User: A methionine sits among acidic residues on a helix of this target, an HNS binding protein from an unclassified Studiervirinae phage. How does the nanobody meet it?

Target: MSHPKHMTHKFNVSFDLKTVVPLEGAEAALQKIVAHHKENVENKVPVTKQTVFAGLVAEAYETKGIEAAVVELMRFNLREMLKDELSSLFHNTEIKTMSPVTIKVVRD

Starting nanobody: EVQLVESGGGLVQPGGSLRLSCAASGGNANLKSAGWFRQAPGKEREFVAAINSYLFNIAYADSVKGRFTISADNSKNTAYLQMNSLKPEDTAVYYCAKLSLLRDPDWGQGTLVTVSS

Computed backbone of the complex, before any changes:
Amino acid sequence: MSHPKHMTHKFNVSFDLKTVVPLEGAEAALQKIVAHHKENVENKVPVTKQTVFAGLVAEAYETKGIEAAVVELMRFNLREMLKDELSSLFHNTEIKTMSPVTIKVVRD
Amino acid sequence: EVQLVESGGGLVQPGGSLRLSCAASGGNANLKSAGWFRQAPGKEREFVAAINSYLFNIAYADSVKGRFTISADNSKNTAYLQMNSLKPEDTAVYYCAKLSLLRDPDWGQGTLVTVSS
């Protein structure tokens, strides 16, 4: 058997975040997303990550109201923010891979 | 690493306006989380304004609220500071920063703003 030159392990990392979101800014973003989604459906724009996301937010807004829409918007934004932060931080380090970031709403 | 270049500083009379720009380039050059800070001679660097496009948050120092407006054009990796109703006490070197949760800020080299008659 060859002698290893490296040790390799996998870790699962999880933590809770509490956010305080300014509603005025979130409402403005929601209105743009809903309008953009309606345009996408009318113009039959091809399916992308962004069009799927816009549809989920718009559906939550129309069927469950503004709070549910803000939650969906926040889940997407937190996932993208953490992906951006961690990908930059881990570049050229001993951390070689990272699974997609999972965002779950926790009850309080 | 990200590089930040500020522009738009200069000499302006009290009551005047200036618009500062901060362009980001290099790896991971987005400015979705960005801020403006300033440092007057003999003073510590102080917070002016910040924008976080992920969290829908904009914050201002009390001394500039109502007069300054931070914005970002994420398609151009550029942040802006619109400064209106300038006062002599706004005289400082203004710094753009890329703000991060997990890393120290990345700083620009600064642009001088002088408010004087």

Reply: Numbering sequentially along each chain, rather than by an antibody scheme, that is target M81, and the binder's Y54 and L55 rest against it. Binder F56 occupies a nonpolar patch nearby, while CDR3 reaches target E85 and L89. All structures and outcomes here are computed, with no assay behind them. Each mutant is compared with the baseline, the best design so far.

User: What does S100N/L101Y do in CDR3?

Reply: The modelled interaction gets stronger, and this mutant becomes the baseline. Y101 keeps the backbone hydrogen bond to target E85 and adds packing on M81, while position 100 still only grazes E85. Binder L55 and N57 gain target V21 and P22, though L102 leaves L89. The larger ring plausibly helps, but the swaps are not separated.

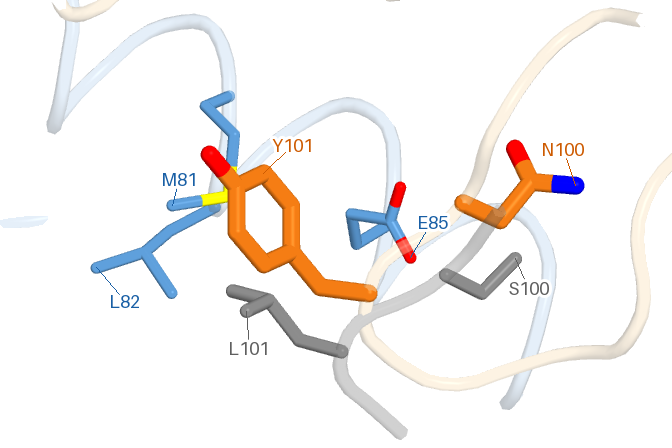
S100N/L101Y near target M81, L82 and E85, with old side chains gray, new ones orange and target residues blue. Each close-up shows one of several predicted models, with close polar atoms joined by dashes; some don't hold up in repeat predictions, and the text doesn't count them.

User: And Y54K/N57F/L102T?

Reply: Computed binding drops sharply, with no reliable pose. In the baseline, CDR2's Y54 packs on target N77 and M81 and hydrogen-bonds to D84, N57 touches P22, and CDR3's L102 lies against E85 and L86. Any of the swaps could be responsible.

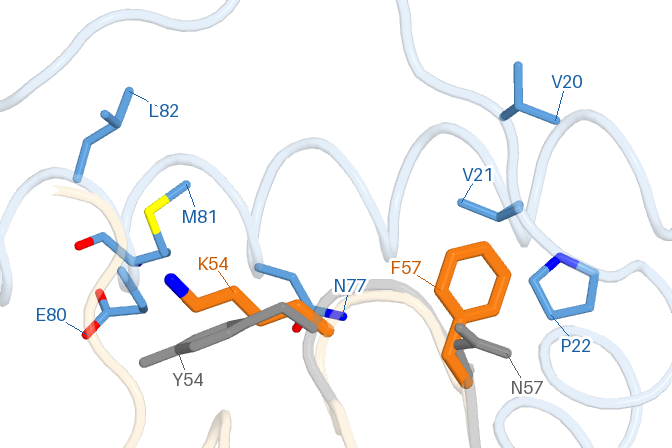
Y54K/N57F overlaid on the baseline pose, near target P22, N77 and M81.

User: How about Y54K/N57I/R103Y?

Reply: It is predicted to be strongly deleterious, again without a credible placement. The arginine that hydrogen-bonds to target S88 is gone, but the shared Y54K is a suspect: lysine offers no flat face for M81, even if its charge suits the neighbouring acids.

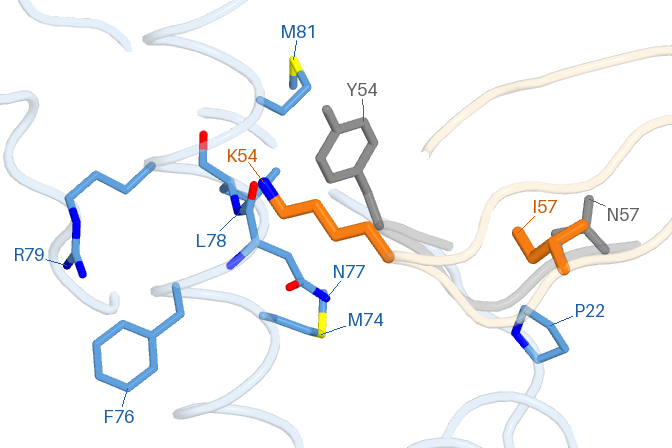
Y54K/N57I superimposed on the baseline pose, near target P22, N77 and M81.

User: What happens with L55N/F56I/L102Y?

Reply: The mutant badly underperforms in silico, and its position is unresolved. Binder L55 normally touches target V21, and F56 contacts V21, G25, A26, A29, L73 and M74. A polar asparagine and a smaller isoleucine may cover this greasy surface poorly, though L102Y could also contribute.

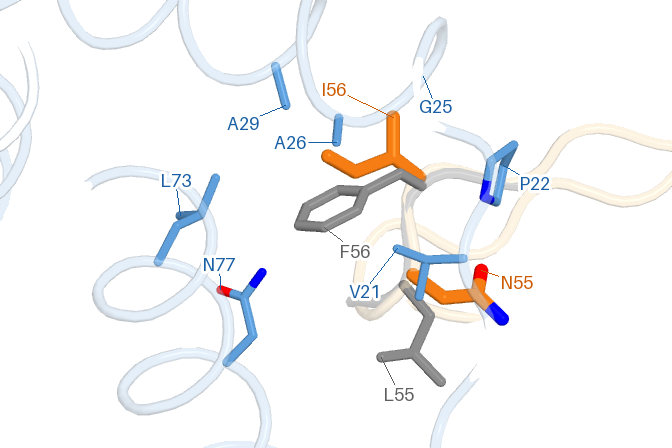
L55N/F56I laid onto the baseline pose, near target V21, G25, A26 and L73.

User: What about F56H/N57P/Y101H?

Reply: The modelled interaction gets much weaker, leaving no dependable pose. Histidine is smaller and more polar than the rings it replaces on the target's nonpolar patch and M81, and proline constrains the CDR2 backbone. Their effects cannot be told apart.

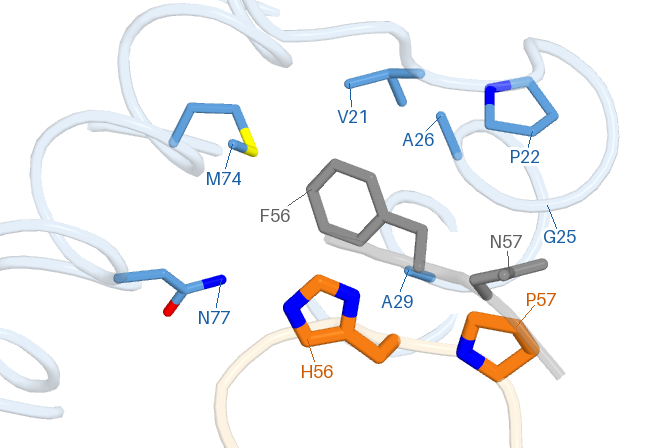
F56H/N57P near target V21, P22, A26 and M74.

User: And Y101R alone?

Reply: Computed binding goes down. Arginine keeps the backbone hydrogen bond and packing with target E85, but loses M81 and forms no salt bridge. Binder N57 also leaves target P22, while Y54 gains E80. Covering the methionine seems more useful here than adding positive charge.

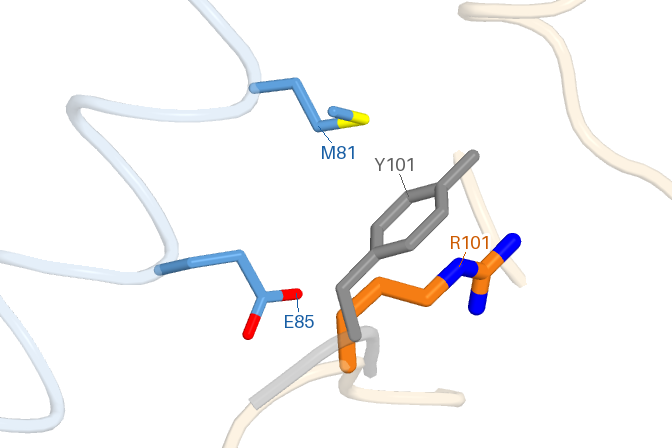
Y101R beside target M81 and E85.

User: What does L102K do?

Reply: This single swap is predicted to be highly deleterious, and no trustworthy pose remains. The leucine packs on target E85 and L86, with a backbone hydrogen bond to E85. A charged tip probably suits the nonpolar L86 poorly, despite the glutamate next door.

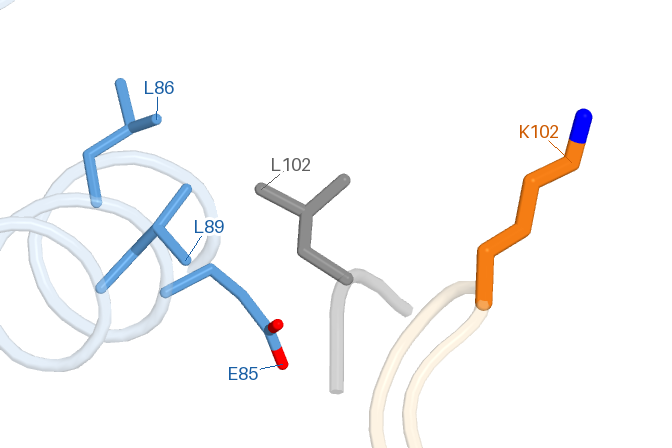
L102K overlaid on the baseline pose, near target E85, L86 and L89.

User: And Y54Q?

Reply: Computed binding falls steeply, and the nanobody has no settled placement. Glutamine can hydrogen-bond, but lacks the broad ring that lies on target N77 and M81, which suggests the ring is what matters.

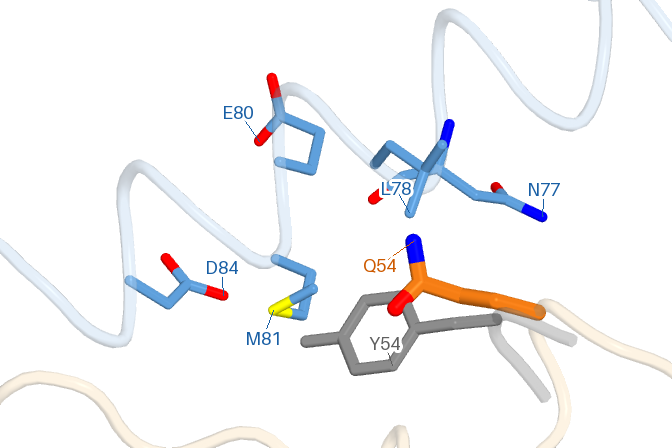
Y54Q placed on the baseline pose, near target N77, M81 and D84.

User: How does F56M fare?

Reply: It underperforms in silico by a wide margin, with no convincing pose. Methionine is hydrophobic too, so greasiness alone seems insufficient. The shallow surface over target G25, A26 and A29 probably favors a rigid, flat ring.

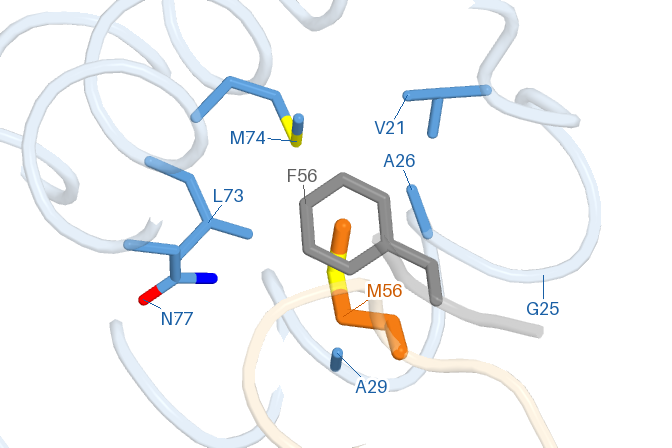
F56M near target G25, A26, A29, L73 and M74.

User: What about Y54W?

Reply: The modelled interaction gets stronger, making this the new baseline. Tryptophan keeps the backbone hydrogen bond to target N77 and the packing on N77 and M81, and extends onto E80. Tyrosine's hydrogen bond to D84 disappears, but binder K98 now forms a salt bridge there. Aromatic surface appears to count for more than the hydroxyl.

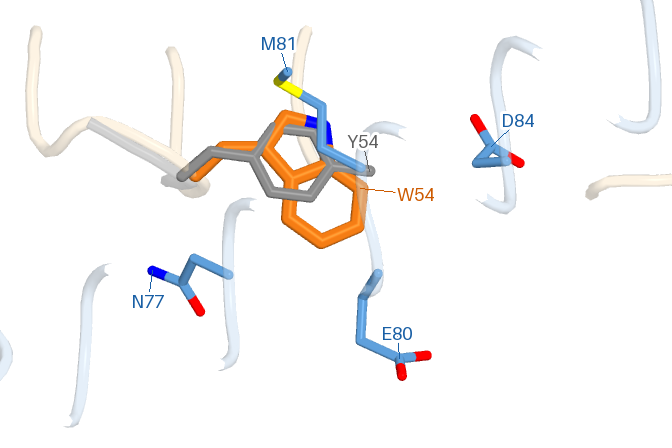
Y54W beside target N77, E80, M81 and D84.

User: And N30L/L55F/D104P?

Reply: This mutant outperforms in silico, and all its swaps carry forward. F55 keeps leucine's contacts with target V21 and M74 and adds L78 and M81, a natural nonpolar setting for a ring. In CDR1, L30 hydrogen-bonds through the backbone to target D84, which N28 no longer packs against. Position 104 has no steady contact before or after, and binder R103 gains packing on target S88. F55 is a likely contributor, though not isolated.

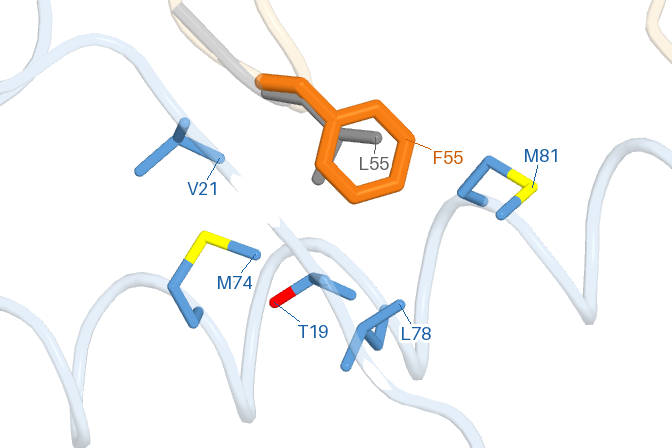
L55F among target V21, M74, L78 and M81.

User: What comes of S53E/W54Y/Y101L?

Reply: Computed binding goes down. Position 53 still only brushes target N77, and Y54 contacts the same residues as tryptophan, but L101 loses M81. Binder L30 trades its bond to target D84 for packing on E80, and N57 leaves P22. A new salt bridge from binder K32 to target E80 apparently cannot compensate.

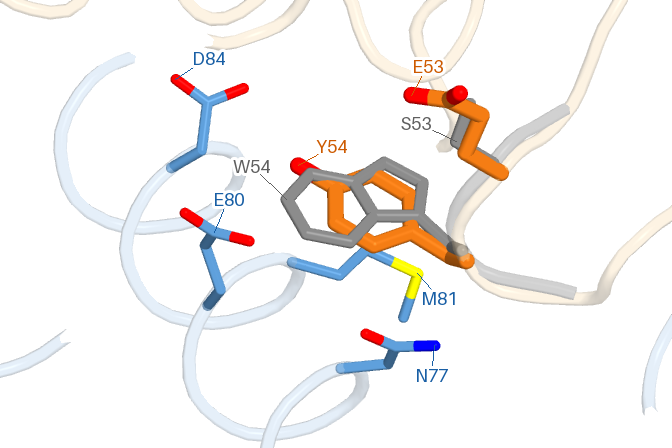
S53E/W54Y near target N77, E80, M81 and D84.

User: And N57Y?

Reply: It is predicted to be neutral, so the baseline stays. Asparagine touches target P22, whereas tyrosine finds no steady partner. That contact seems dispensable.

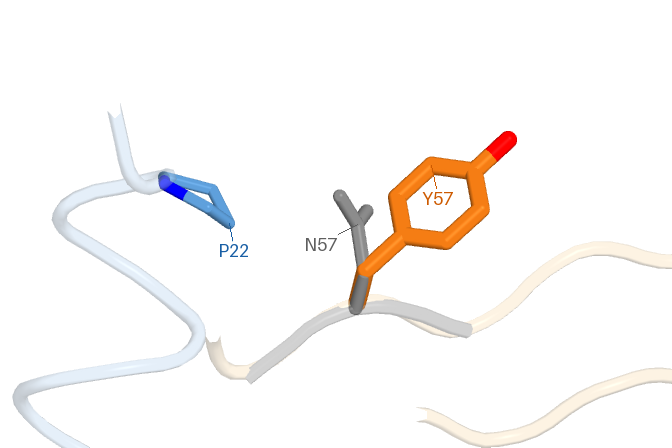
N57Y near target P22.

User: What does Y101F/R103F do?

Reply: The modelled interaction gets far weaker. F101 retains tyrosine's contacts with target M81 and E85, and binder L102 gains L86, but F103 abandons S88 and L89 for E85. Losing arginine's reach and charge on this acidic helix may be the cost, though the missing tyrosine hydroxyl could also matter.

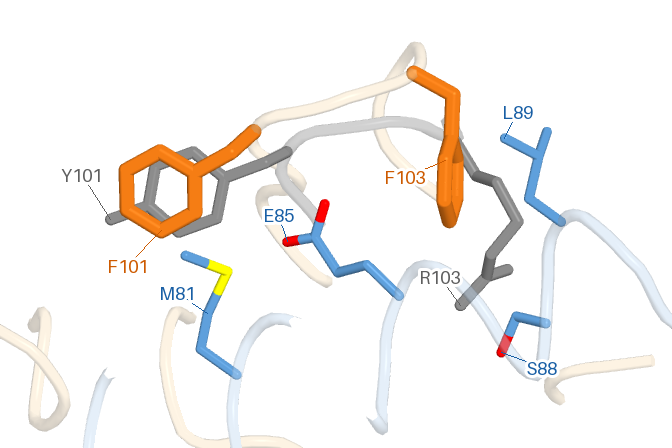
Y101F/R103F near target M81, E85, S88 and L89.

User: How about F56Y/N57D/L99R?

Reply: Computed binding plunges, and no pose can be trusted. The swaps bring a hydroxyl to the target's nonpolar patch, an acid beside P22, and a long, charged side chain where binder L99 only skims target E85. None can be singled out.

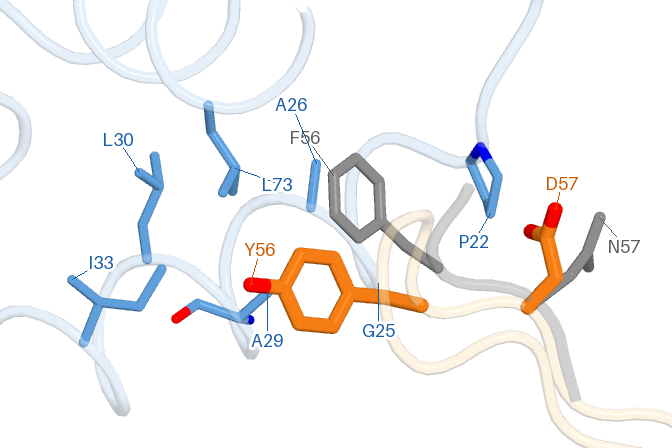
F56Y/N57D overlaid on the baseline pose, near target P22, G25, A26 and L73.

User: And F56Y/Y101Q?

Reply: The mutant underperforms in silico. Y56 hydrogen-bonds to target N77 but loses V21 and M74, while Q101 keeps its contacts with M81 and E85. Binder F55 and L102 gain target T19 and L86, and L30 loses its bond to D84. The hydroxyl may pull the ring off part of its patch, although glutamine's smaller surface could share the blame.

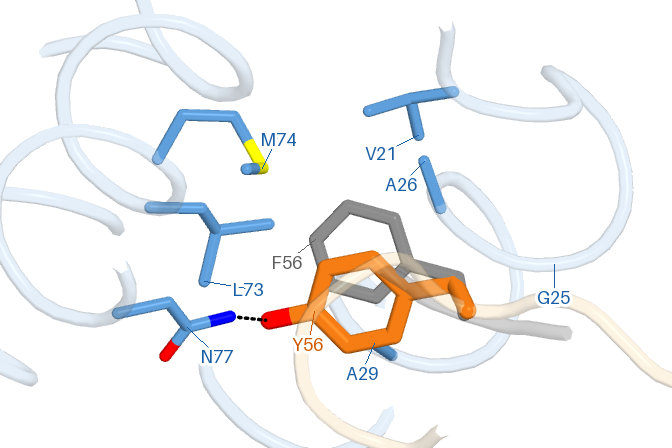
F56Y near target V21, A26, M74 and N77.

User: What about N28S/S33Y/N57Y?

Reply: It is predicted to be severely deleterious. The pose shifts, with binder Y33 newly on target M81, while S28 and Y57 have no steady contact. Binder W54 loses target E80 and its bond to N77, picking up Q50 and F76, and L30 loses its bond to D84. Since N57Y alone is neutral, the CDR1 swaps are implicated, perhaps through the bulk of Y33.

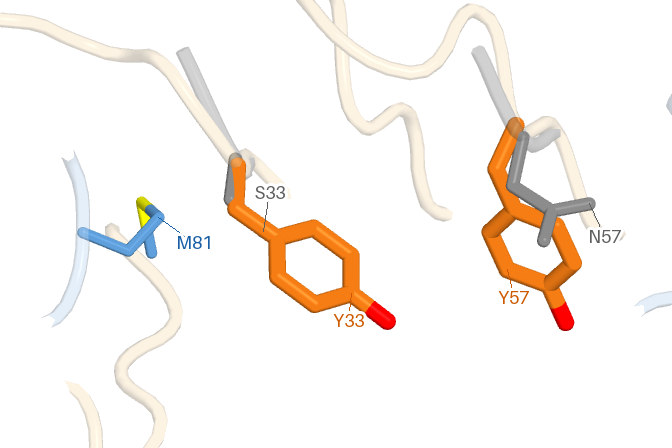
S33Y/N57Y near target M81, with the baseline binder laid onto the new pose.

User: Which design comes out best, and what does this target want?

Reply: The best carries N30L/Y54W/L55F/S100N/L101Y/D104P. Its computed binding is far stronger than the starting design's, with moderate confidence in the interface.

Final nanobody: EVQLVESGGGLVQPGGSLRLSCAASGGNALLKSAGWFRQAPGKEREFVAAINSWFFNIAYADSVKGRFTISADNSKNTAYLQMNSLKPEDTAVYYCAKLNYLRPPDWGQGTLVTVSS

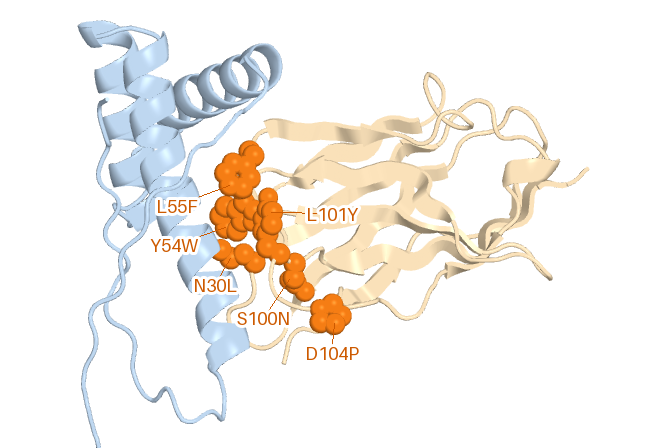
The final complex, with the target pale blue, the binder pale orange and side chains changed from the start as orange spheres.

The predictions favor aromatic rings around target M81: tryptophan at binder position 54 and, with less direct evidence, phenylalanine at 55 and tyrosine at 101. They favor keeping binder F56 on the nonpolar patch from target V21 to A29 and L73 to M74, L102 against E85, and R103 by S88 and L89. Backbone hydrogen bonds to target N77, D84 and E85, and binder K98's salt bridge to D84, complete the interface, while position 57 tolerates tyrosine.

They disfavor trading the rings at binder 54 and 56 for flexible side chains, placing positive charge at 101 or 102 simply because the helix is acidic, and possibly adding bulk at 33.